# Reading a minibinder's interface with a PspA/IM30 family protein

The starting design is an 86-residue minibinder whose two helices lie along a helical stretch of its target, a PspA/IM30 family protein from Paenibacillus macerans. All structures and binding effects described here are computed, and none has been measured.

Target sequence: MDFFDKLKAGVAEAGSKAKTVVEVNRLKMQNNTLQGQIDQQYQEMGKRVFEAAQGGNWPLGKEAFTQNMERILKLKAEIDGNLAQIASLSE

Starting binder sequence: SDVDKILEDIKEDLEELSEMLRGLIKTVEKEIRKYEEEAKKKGGPSEEMEKDLKELKKMLKELKKMLKEIKKLLKELMKVMKRRKS

Predicted starting complex, target first:
């Protein structure tokens, strides 16, 4: 009787902790992926600069990078949202 | 690197939780076997024993589900860590 009640409490506590730990770590892994996608955007911009300079299409206008910049800002906002959620769950 | 430290910290957290859940699963399985053996001696479970068995089996199902999710996340993590080393 006493042992059964202690086991129930331990399982409930472990379940609550497990859900939080899994979600926090899932968000951390997602942010690692999102950062990689930001890095891909930077690499695309750098490749475009190199190819334009090499091919004589230099200088490039700001318009050449509008989509990359919009994508980066969206990815940073997603990372910031996930960081806020991690902070909330870690309280 | 900072990323590698973060990934290693995640791995340690998940492995510790996995060990704790495995221990609880073994304890719950042992209690289920005790109840089932007692019911067999008495020609079937009492109403109170059936209630307790139902709760124990629910606990076991939830614990195994949690462990499965953690193992899946560890697999994903190990793939990420391996790619970074190559």
């Amino acid at each position: 009787m006493d042992f059964f009640d202690k086991l129930k409490a331990g399982v409930a506590e472990a379940g609550s902790k497990a859900k939080t730990v899994v979600e926090v770590n899932r968000l951390k892994m997602q942010n690692n992926t999102l950062q990689g996608q930001i890095d891909q955007q930077y690499q695309e911009m750098g490749k475009r600069v190199f190819e334009a300079a090499q091919g004589g299409n230099w200088p490039l206008g700001k318009e050449a990078f509008t989509q990359n910049m919009e994508r980066i800002l969206k990815l940073k906002a997603e990372i910031d949202g996930n960081l806020a959620q991690i902070a909330s769950l870690s309280e | 690197s900072d990323v590698d430290k973060i990934l290693e910290d995640i791995k340690e957290d998940l492995e510790e939780l996995s060990e704790m859940l495995r221990g609880l699963i073994k304890t719950v399985e042992k209690e289920i076997r005790k109840y089932e053996e007692e019911a067999k001696k008495k020609g079937g479970p009492s109403e109170e024993m059936e209630k307790d068995l139902k709760e124990l089996k629910k606990m076991l199902k939830e614990l195994k589900k949690m462990l499965k999710e953690i193992k899946k996340l560890l697999k994903e993590l190990m793939k990420v860590m391996k790619r970074r080393k190559s």

At one end of the site, binder Asp52, Glu55, Leu56 and Met59 gather around target Phe4, while Glu31, Thr27 and Val28 meet the target's Phe3 and Leu7. In the middle, binder Leu17, Met20, Leu63, Met66 and Ile70 cover a strip of small and aliphatic target residues. At the other end, binder Ile10, Leu73 and Leu77 reach the region from target Asn25 to Met29.

Every change is made in the binder. Each mutant is built on and compared with the incumbent, the best design so far, which stays in place unless a mutant beats it.

## Ile70→Lys

Ile70→Lys is predicted to bind far more weakly. The isoleucine, on the second helix, rests against target Val22, whereas the mutant has no reliable docked arrangement. A plausible cause is that lysine brings a charge to a nonpolar patch with nothing to compensate for lost hydration.

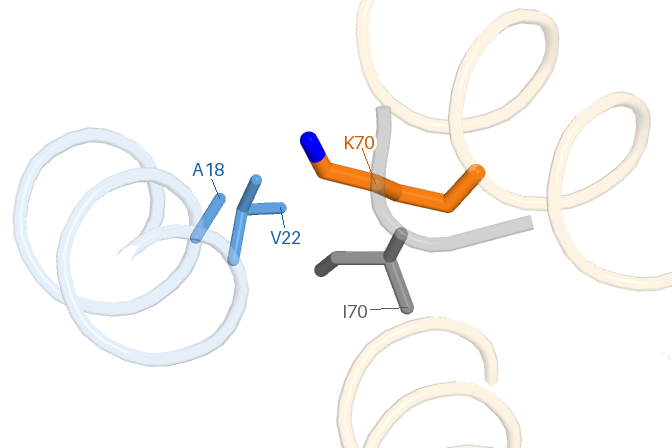
Binder Ile70→Lys near target Ala18 and Val22, with the old side chain gray, the new one orange and the target's residues blue. Only one of the repeated predictions is pictured each time, with dashes for its possible hydrogen bonds; the text goes by what most predictions agree on, which may be fewer bonds.

## Asp52→Ser

Asp52→Ser underperforms in silico. The aspartate lies against target Phe4, and with serine the binder cannot be placed with confidence. Serine may be too short to cover the edge of the ring.

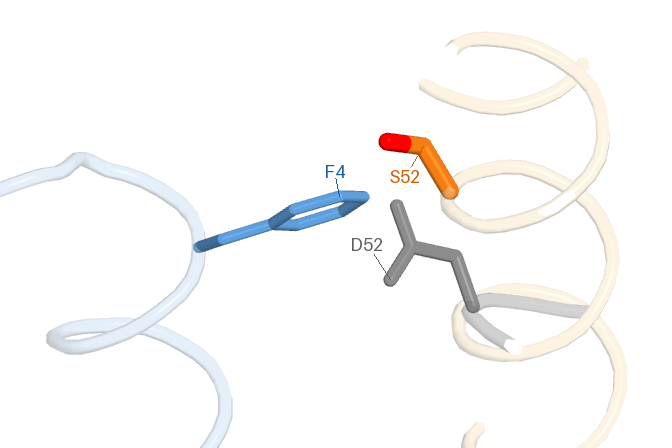
Asp52→Ser beside target Phe4.

## Leu14→Lys and Leu24→Phe

Together, Leu14→Lys and Leu24→Phe come out far behind in the prediction. Both first-helix leucines only graze the target, Leu14 at Val21 and Asn25, and Leu24 at Leu7, Gly10 and Ala14. The mutant's placement is uncertain, and this pair cannot separate the cost of added charge from that of added bulk.

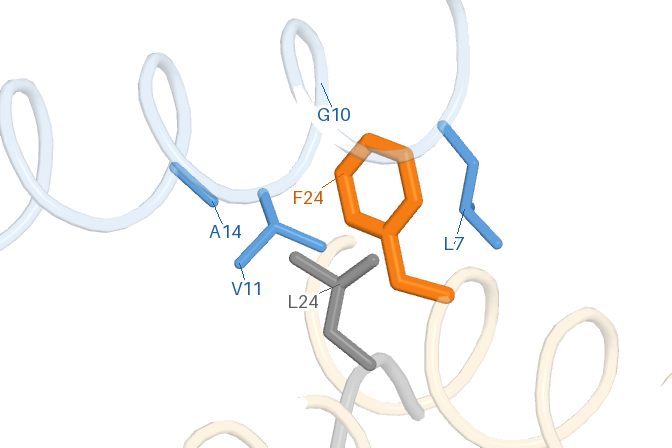
Leu24→Phe with target Leu7, Gly10, Val11 and Ala14.

## Leu56→Asn and Ile70→Met

Combining Leu56→Asn with Ile70→Met is expected to reduce affinity sharply. The original side chains cover target Phe4 and Val22, respectively, and no dependable complex emerges without them. Asparagine is a polar partner for an aromatic ring, and methionine is more flexible than isoleucine, so either could contribute.

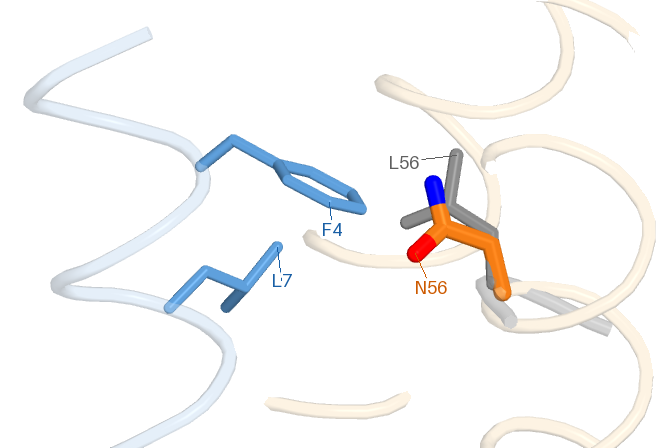
Leu56→Asn laid onto the earlier design's pose, near target Phe4 and Leu7.

## Leu14→Thr, Glu31→Tyr and Leu77→Ile

The mutant carrying Leu14→Thr, Glu31→Tyr and Leu77→Ile is markedly inferior by the score. It alters a light touch on target Val21 and Asn25 along with the packing on target Phe3 and Met29. Tyrosine might seem a natural neighbor for Phe3, but the model finds no trustworthy fit, and the loss cannot be assigned to one change.

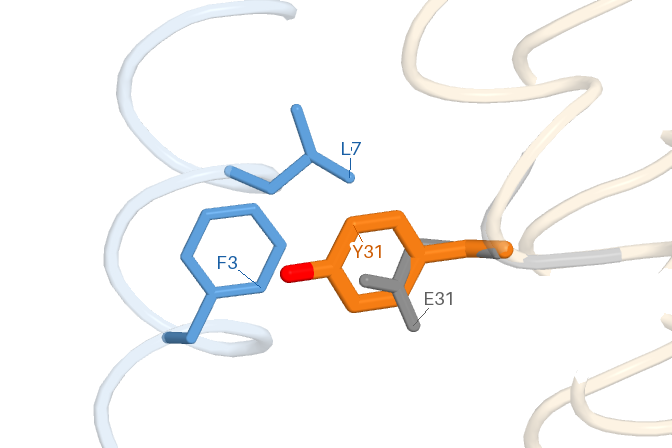
Glu31→Tyr superimposed on the earlier design's pose, beside target Phe3 and Leu7.

## Leu14→Ser, Glu31→Phe and Met59→Glu

With Leu14→Ser, Glu31→Phe and Met59→Glu, the binder is predicted to bind much more weakly. Met59 normally spans target Phe4, Lys8 and Val11. Glutamate could in principle pair with Lys8, but it would also put charge against two hydrophobic residues. With three changes and no clear binding mode, that remains only a candidate explanation.

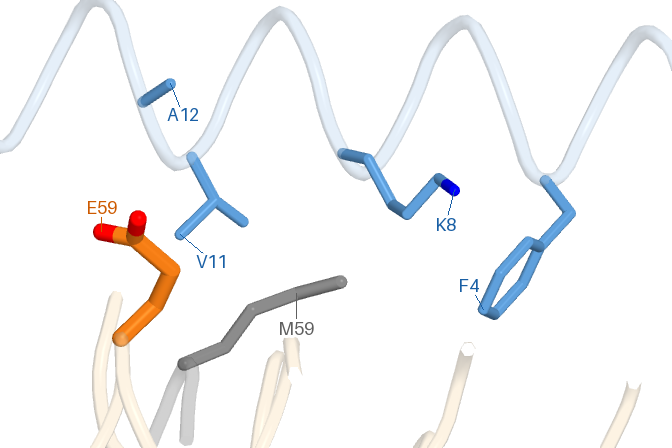
Met59→Glu among target Phe4, Lys8, Val11 and Ala12.

## Met20→Leu

Met20→Leu performs about the same in silico, so methionine stays. It sits snugly on target Ala14, which the shorter leucine only brushes. Close packing here seems to contribute little.

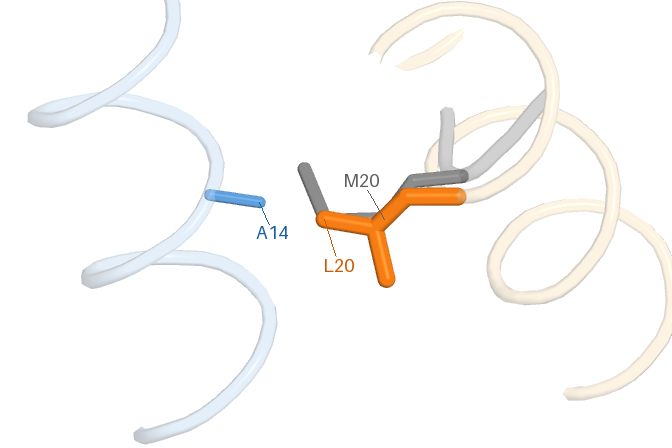
Met20→Leu opposite target Ala14.

## Leu24→Tyr, Glu55→Arg and Met59→Tyr

Leu24→Tyr, Glu55→Arg and Met59→Tyr jointly underperform by a wide margin in silico. In the incumbent, Glu55 leans on target Phe4 and forms a salt bridge with target Lys8. Arginine would turn that attraction into repulsion, and the tyrosines could crowd the surface around target Val11. The mutant does not dock convincingly enough to distinguish these possibilities.

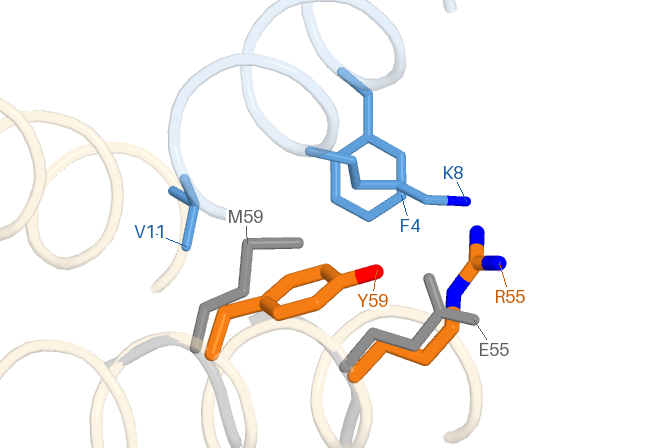
Met59→Tyr and Glu55→Arg laid onto the earlier design's pose, with target Phe4, Lys8 and Val11.

## Asp13→Gln, Glu48→Lys and Leu77→Val

The combination of Asp13→Gln, Glu48→Lys and Leu77→Val is predicted to bind more tightly and becomes the incumbent. Asp13 only skims target Val21 and Asn25, whereas the longer glutamine makes a hydrogen bond to Asn25. Position 48 has no lasting contact in either form, and Val77 keeps the packing on target Met29.

The neighbors also rearrange: binder Leu7 and Ile10 now reach Met29, while binder Leu73 moves from it to Asn25. The hydrogen bond and the repacking are both plausible sources of the gain.

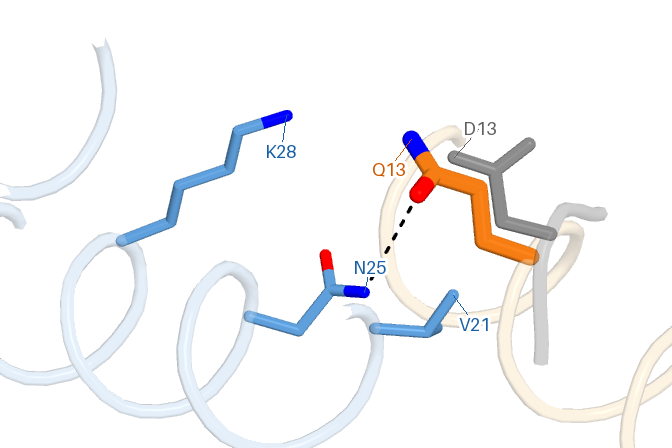
Asp13→Gln near target Val21, Asn25 and Lys28.

## Asp52→Phe

Asp52→Phe is expected to reduce affinity greatly. The aspartate's contact with target Phe4 gives way to an unresolved complex, with no evidence of ring stacking. Since serine also fares poorly, the position may need some reach without rigid bulk.

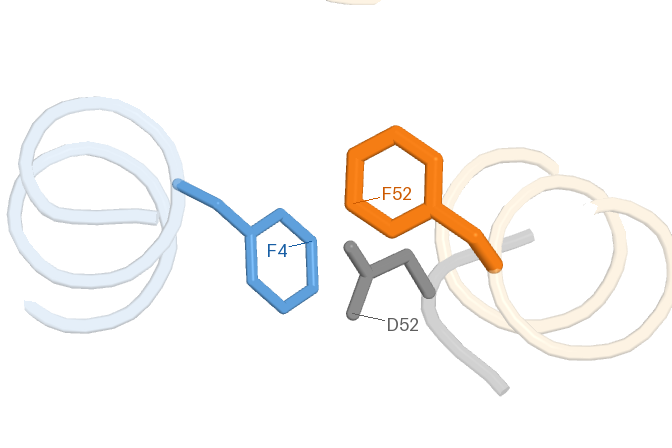
Asp52→Phe beside target Phe4.

## Leu56→Phe

Leu56→Phe comes out far behind in the prediction. Leucine packs against target Phe4, but the phenylalanine mutant finds no well-defined position on the target. Both side chains are hydrophobic, which suggests that shape matters in this space.

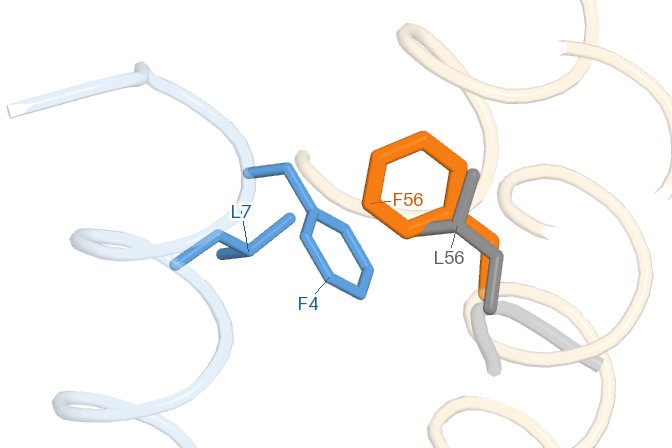
Leu56→Phe with target Phe4 and Leu7.

## Met59→Leu

Met59→Leu is far inferior by the score. Leucine keeps the contacts with target Lys8 and Val11 but loses Phe4. Elsewhere, binder Thr27 lets go of target Leu7, and binder Leu73 of target Asn25. Methionine's long, unbranched chain appears to bridge this patch in a way that helps seat the whole binder.

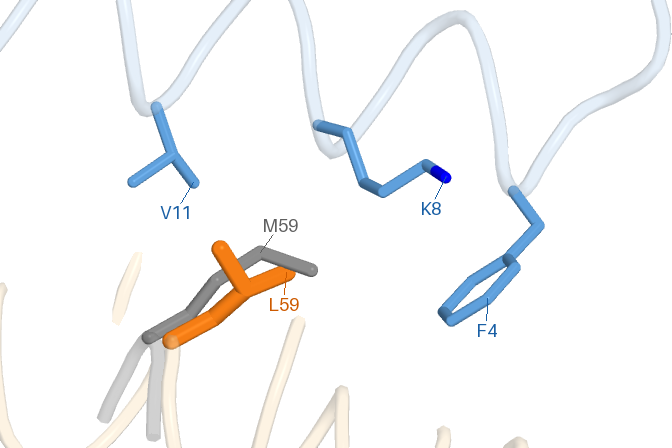
Met59→Leu facing target Phe4, Lys8 and Val11.

## Leu17→Ile, Tyr35→Leu and Glu55→Lys

Made together, Leu17→Ile, Tyr35→Leu and Glu55→Lys are predicted to bind far more weakly. Leu17 covers target Ala18 and Val21, Tyr35 lightly touches target Phe4, and Glu55 pairs with target Lys8. The mutant's docking is unreliable. Charge reversal at 55 is again a suspect, though again it has company.

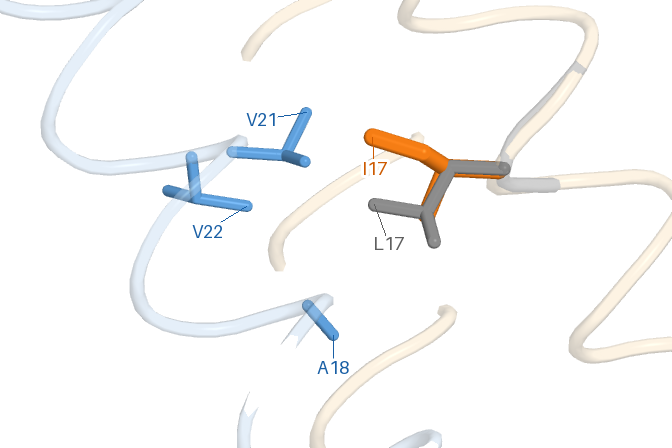
Leu17→Ile placed on the earlier design's pose, near target Ala18, Val21 and Val22.

## Asp52→Gln and Met66→Tyr

The pair Asp52→Gln and Met66→Tyr outperforms the incumbent in silico, and both changes are carried forward. Glutamine preserves the contact with target Phe4, offering reach without a ring. Met66 meets only target Gly15, whereas tyrosine extends over Gly15, Ala18 and Lys19. Binder Glu31 also picks up target Leu7.

Glycine and alanine leave a shallow hollow on a helix, which a flat ring could fill well. That is an appealing explanation, but the glutamine may share the credit.

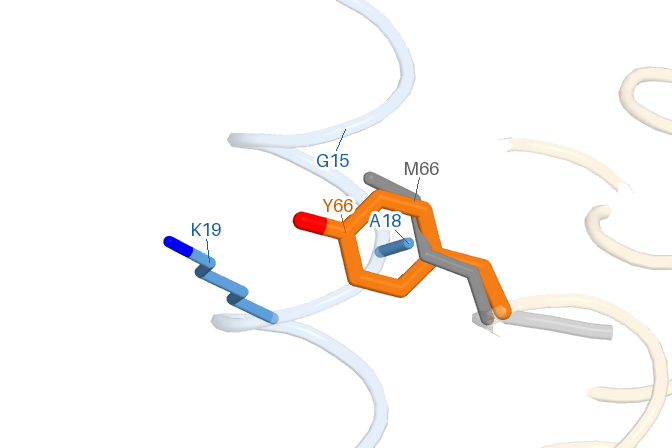
Met66→Tyr over target Gly15, Ala18 and Lys19.

## Leu17→Arg and Val80→Ile

Leu17→Arg with Val80→Ile comes out level in the prediction and is not kept. Arginine holds on to target Ala18 and trades Val21 for Lys17, presumably packing through its aliphatic stem. Ile80 meets target Met29 more loosely than valine does. Binder Leu24 gains target Val11 as binder Thr27 loses target Leu7, so small effects may cancel.

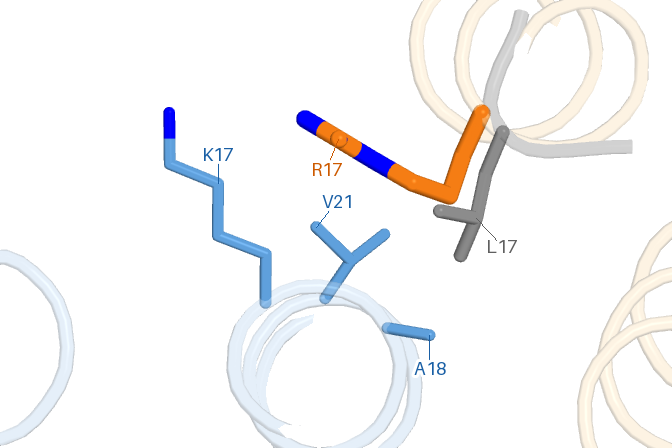
Leu17→Arg with target Lys17, Ala18 and Val21.

## Ile6→Met

Ile6→Met is expected to enhance affinity and gives the new incumbent. Isoleucine, near the start of the first helix, has no persistent partner on the target, while methionine lies against target Asn32. This change is made alone, and its extra reach probably helps by extending the interface at its edge.

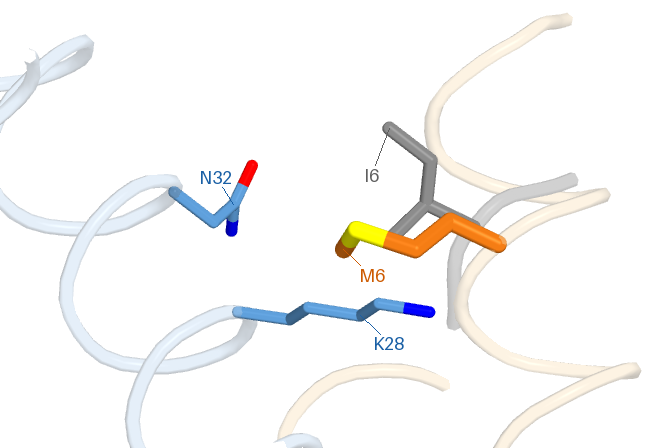
Ile6→Met near target Lys28 and Asn32.

## Leu14→Lys

On its own, Leu14→Lys underperforms badly in silico. Lysine packs against target Asn25, which leucine only grazes, and binder Met6 gains target Lys28. However, binder Ile10 loses target Met29, and binder Leu73 loses target Asn25 and Arg26. Leu14 may support the neighboring side chains, a role consistent with the poor showing of every mutant that replaces it.

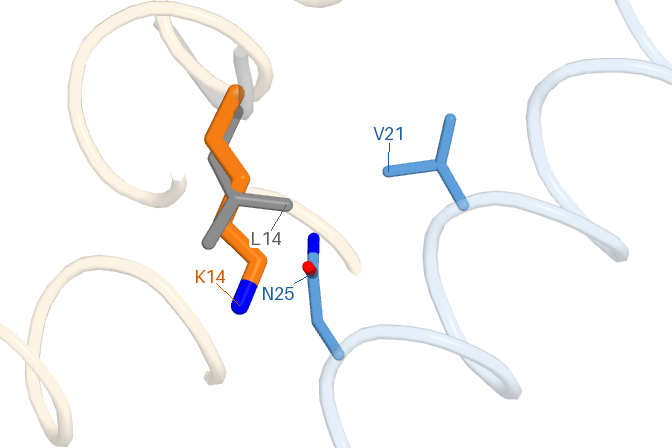
Leu14→Lys beside target Val21 and Asn25.

## Ile10→Val, Glu12→Arg and Ile70→Ala

Ile10→Val, Glu12→Arg and Ile70→Ala together leave predicted affinity about unchanged, and the incumbent stands. Val10 retains target Asn25 and Lys28 but gives up Met29, and position 12 remains without a steady partner. Ile70, by now only lightly touching target Ala18 and Val22, becomes an alanine that skims Val22 alone. Binder Leu73 also loses Val22.

The contacts do not explain why these losses cost so little. They do suggest that lysine's trouble at 70 lies in its charge or length, more than in the missing isoleucine.

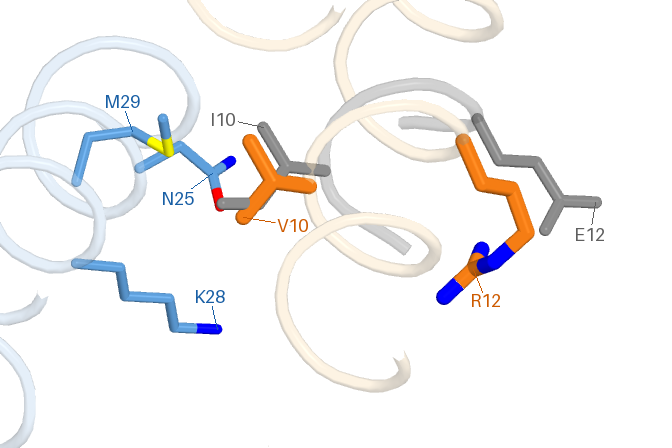
Ile10→Val and Glu12→Arg, with target Asn25, Lys28 and Met29.

## The resulting design

The best design overall carries Ile6→Met, Asp13→Gln, Glu48→Lys, Asp52→Gln, Met66→Tyr and Leu77→Val. It is predicted to bind far more tightly than the starting design, with a confidently modelled interface.

Final binder sequence: SDVDKMLEDIKEQLEELSEMLRGLIKTVEKEIRKYEEEAKKKGGPSEKMEKQLKELKKMLKELKKYLKEIKKLLKEVMKVMKRRKS

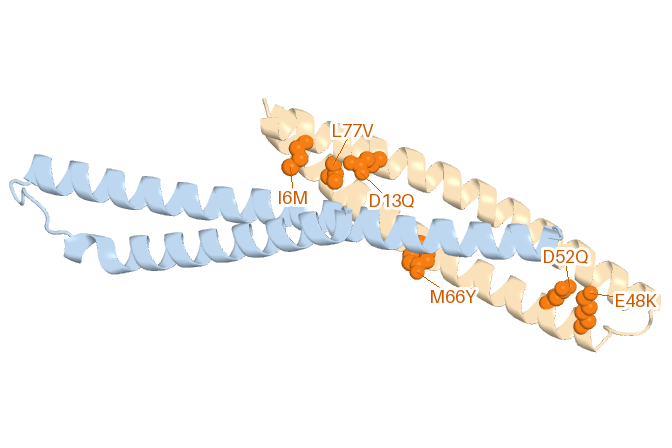
The whole final complex, with the target pale blue, the binder pale orange and the side chains that differ from the start as orange spheres.

## What the predictions favor against this target

Around target Phe4, the predictions favor closely fitted, nonaromatic side chains: leucine at binder position 56, methionine at 59 and a medium-sized polar residue such as glutamine at 52. Glu55 complements target Lys8, although its importance is never tested alone.

Along the middle strip, the preferred binder offers mostly nonpolar surface, with Leu63 on target Val11 and Tyr66 over target Gly15 and Ala18. Positions 17, 20 and 70 allow some variation, at least in the mutants tried.

At the far end, binder Leu7, Ile10, Glu76, Val77 and Val80 surround target Met29, and binder Leu73 covers target Val22, Asn25 and Arg26. Longer side chains appear useful at the rim, most clearly Met6 reaching target Asn32, and possibly Gln13 near target Asn25.

The changes to avoid are phenylalanine at binder 52 or 56, serine at 52, leucine at 59, and lysine at 14 or 70. Positive charge at 55 and aromatic rings at 24 or 31 also warrant caution, though that evidence comes only from combined changes.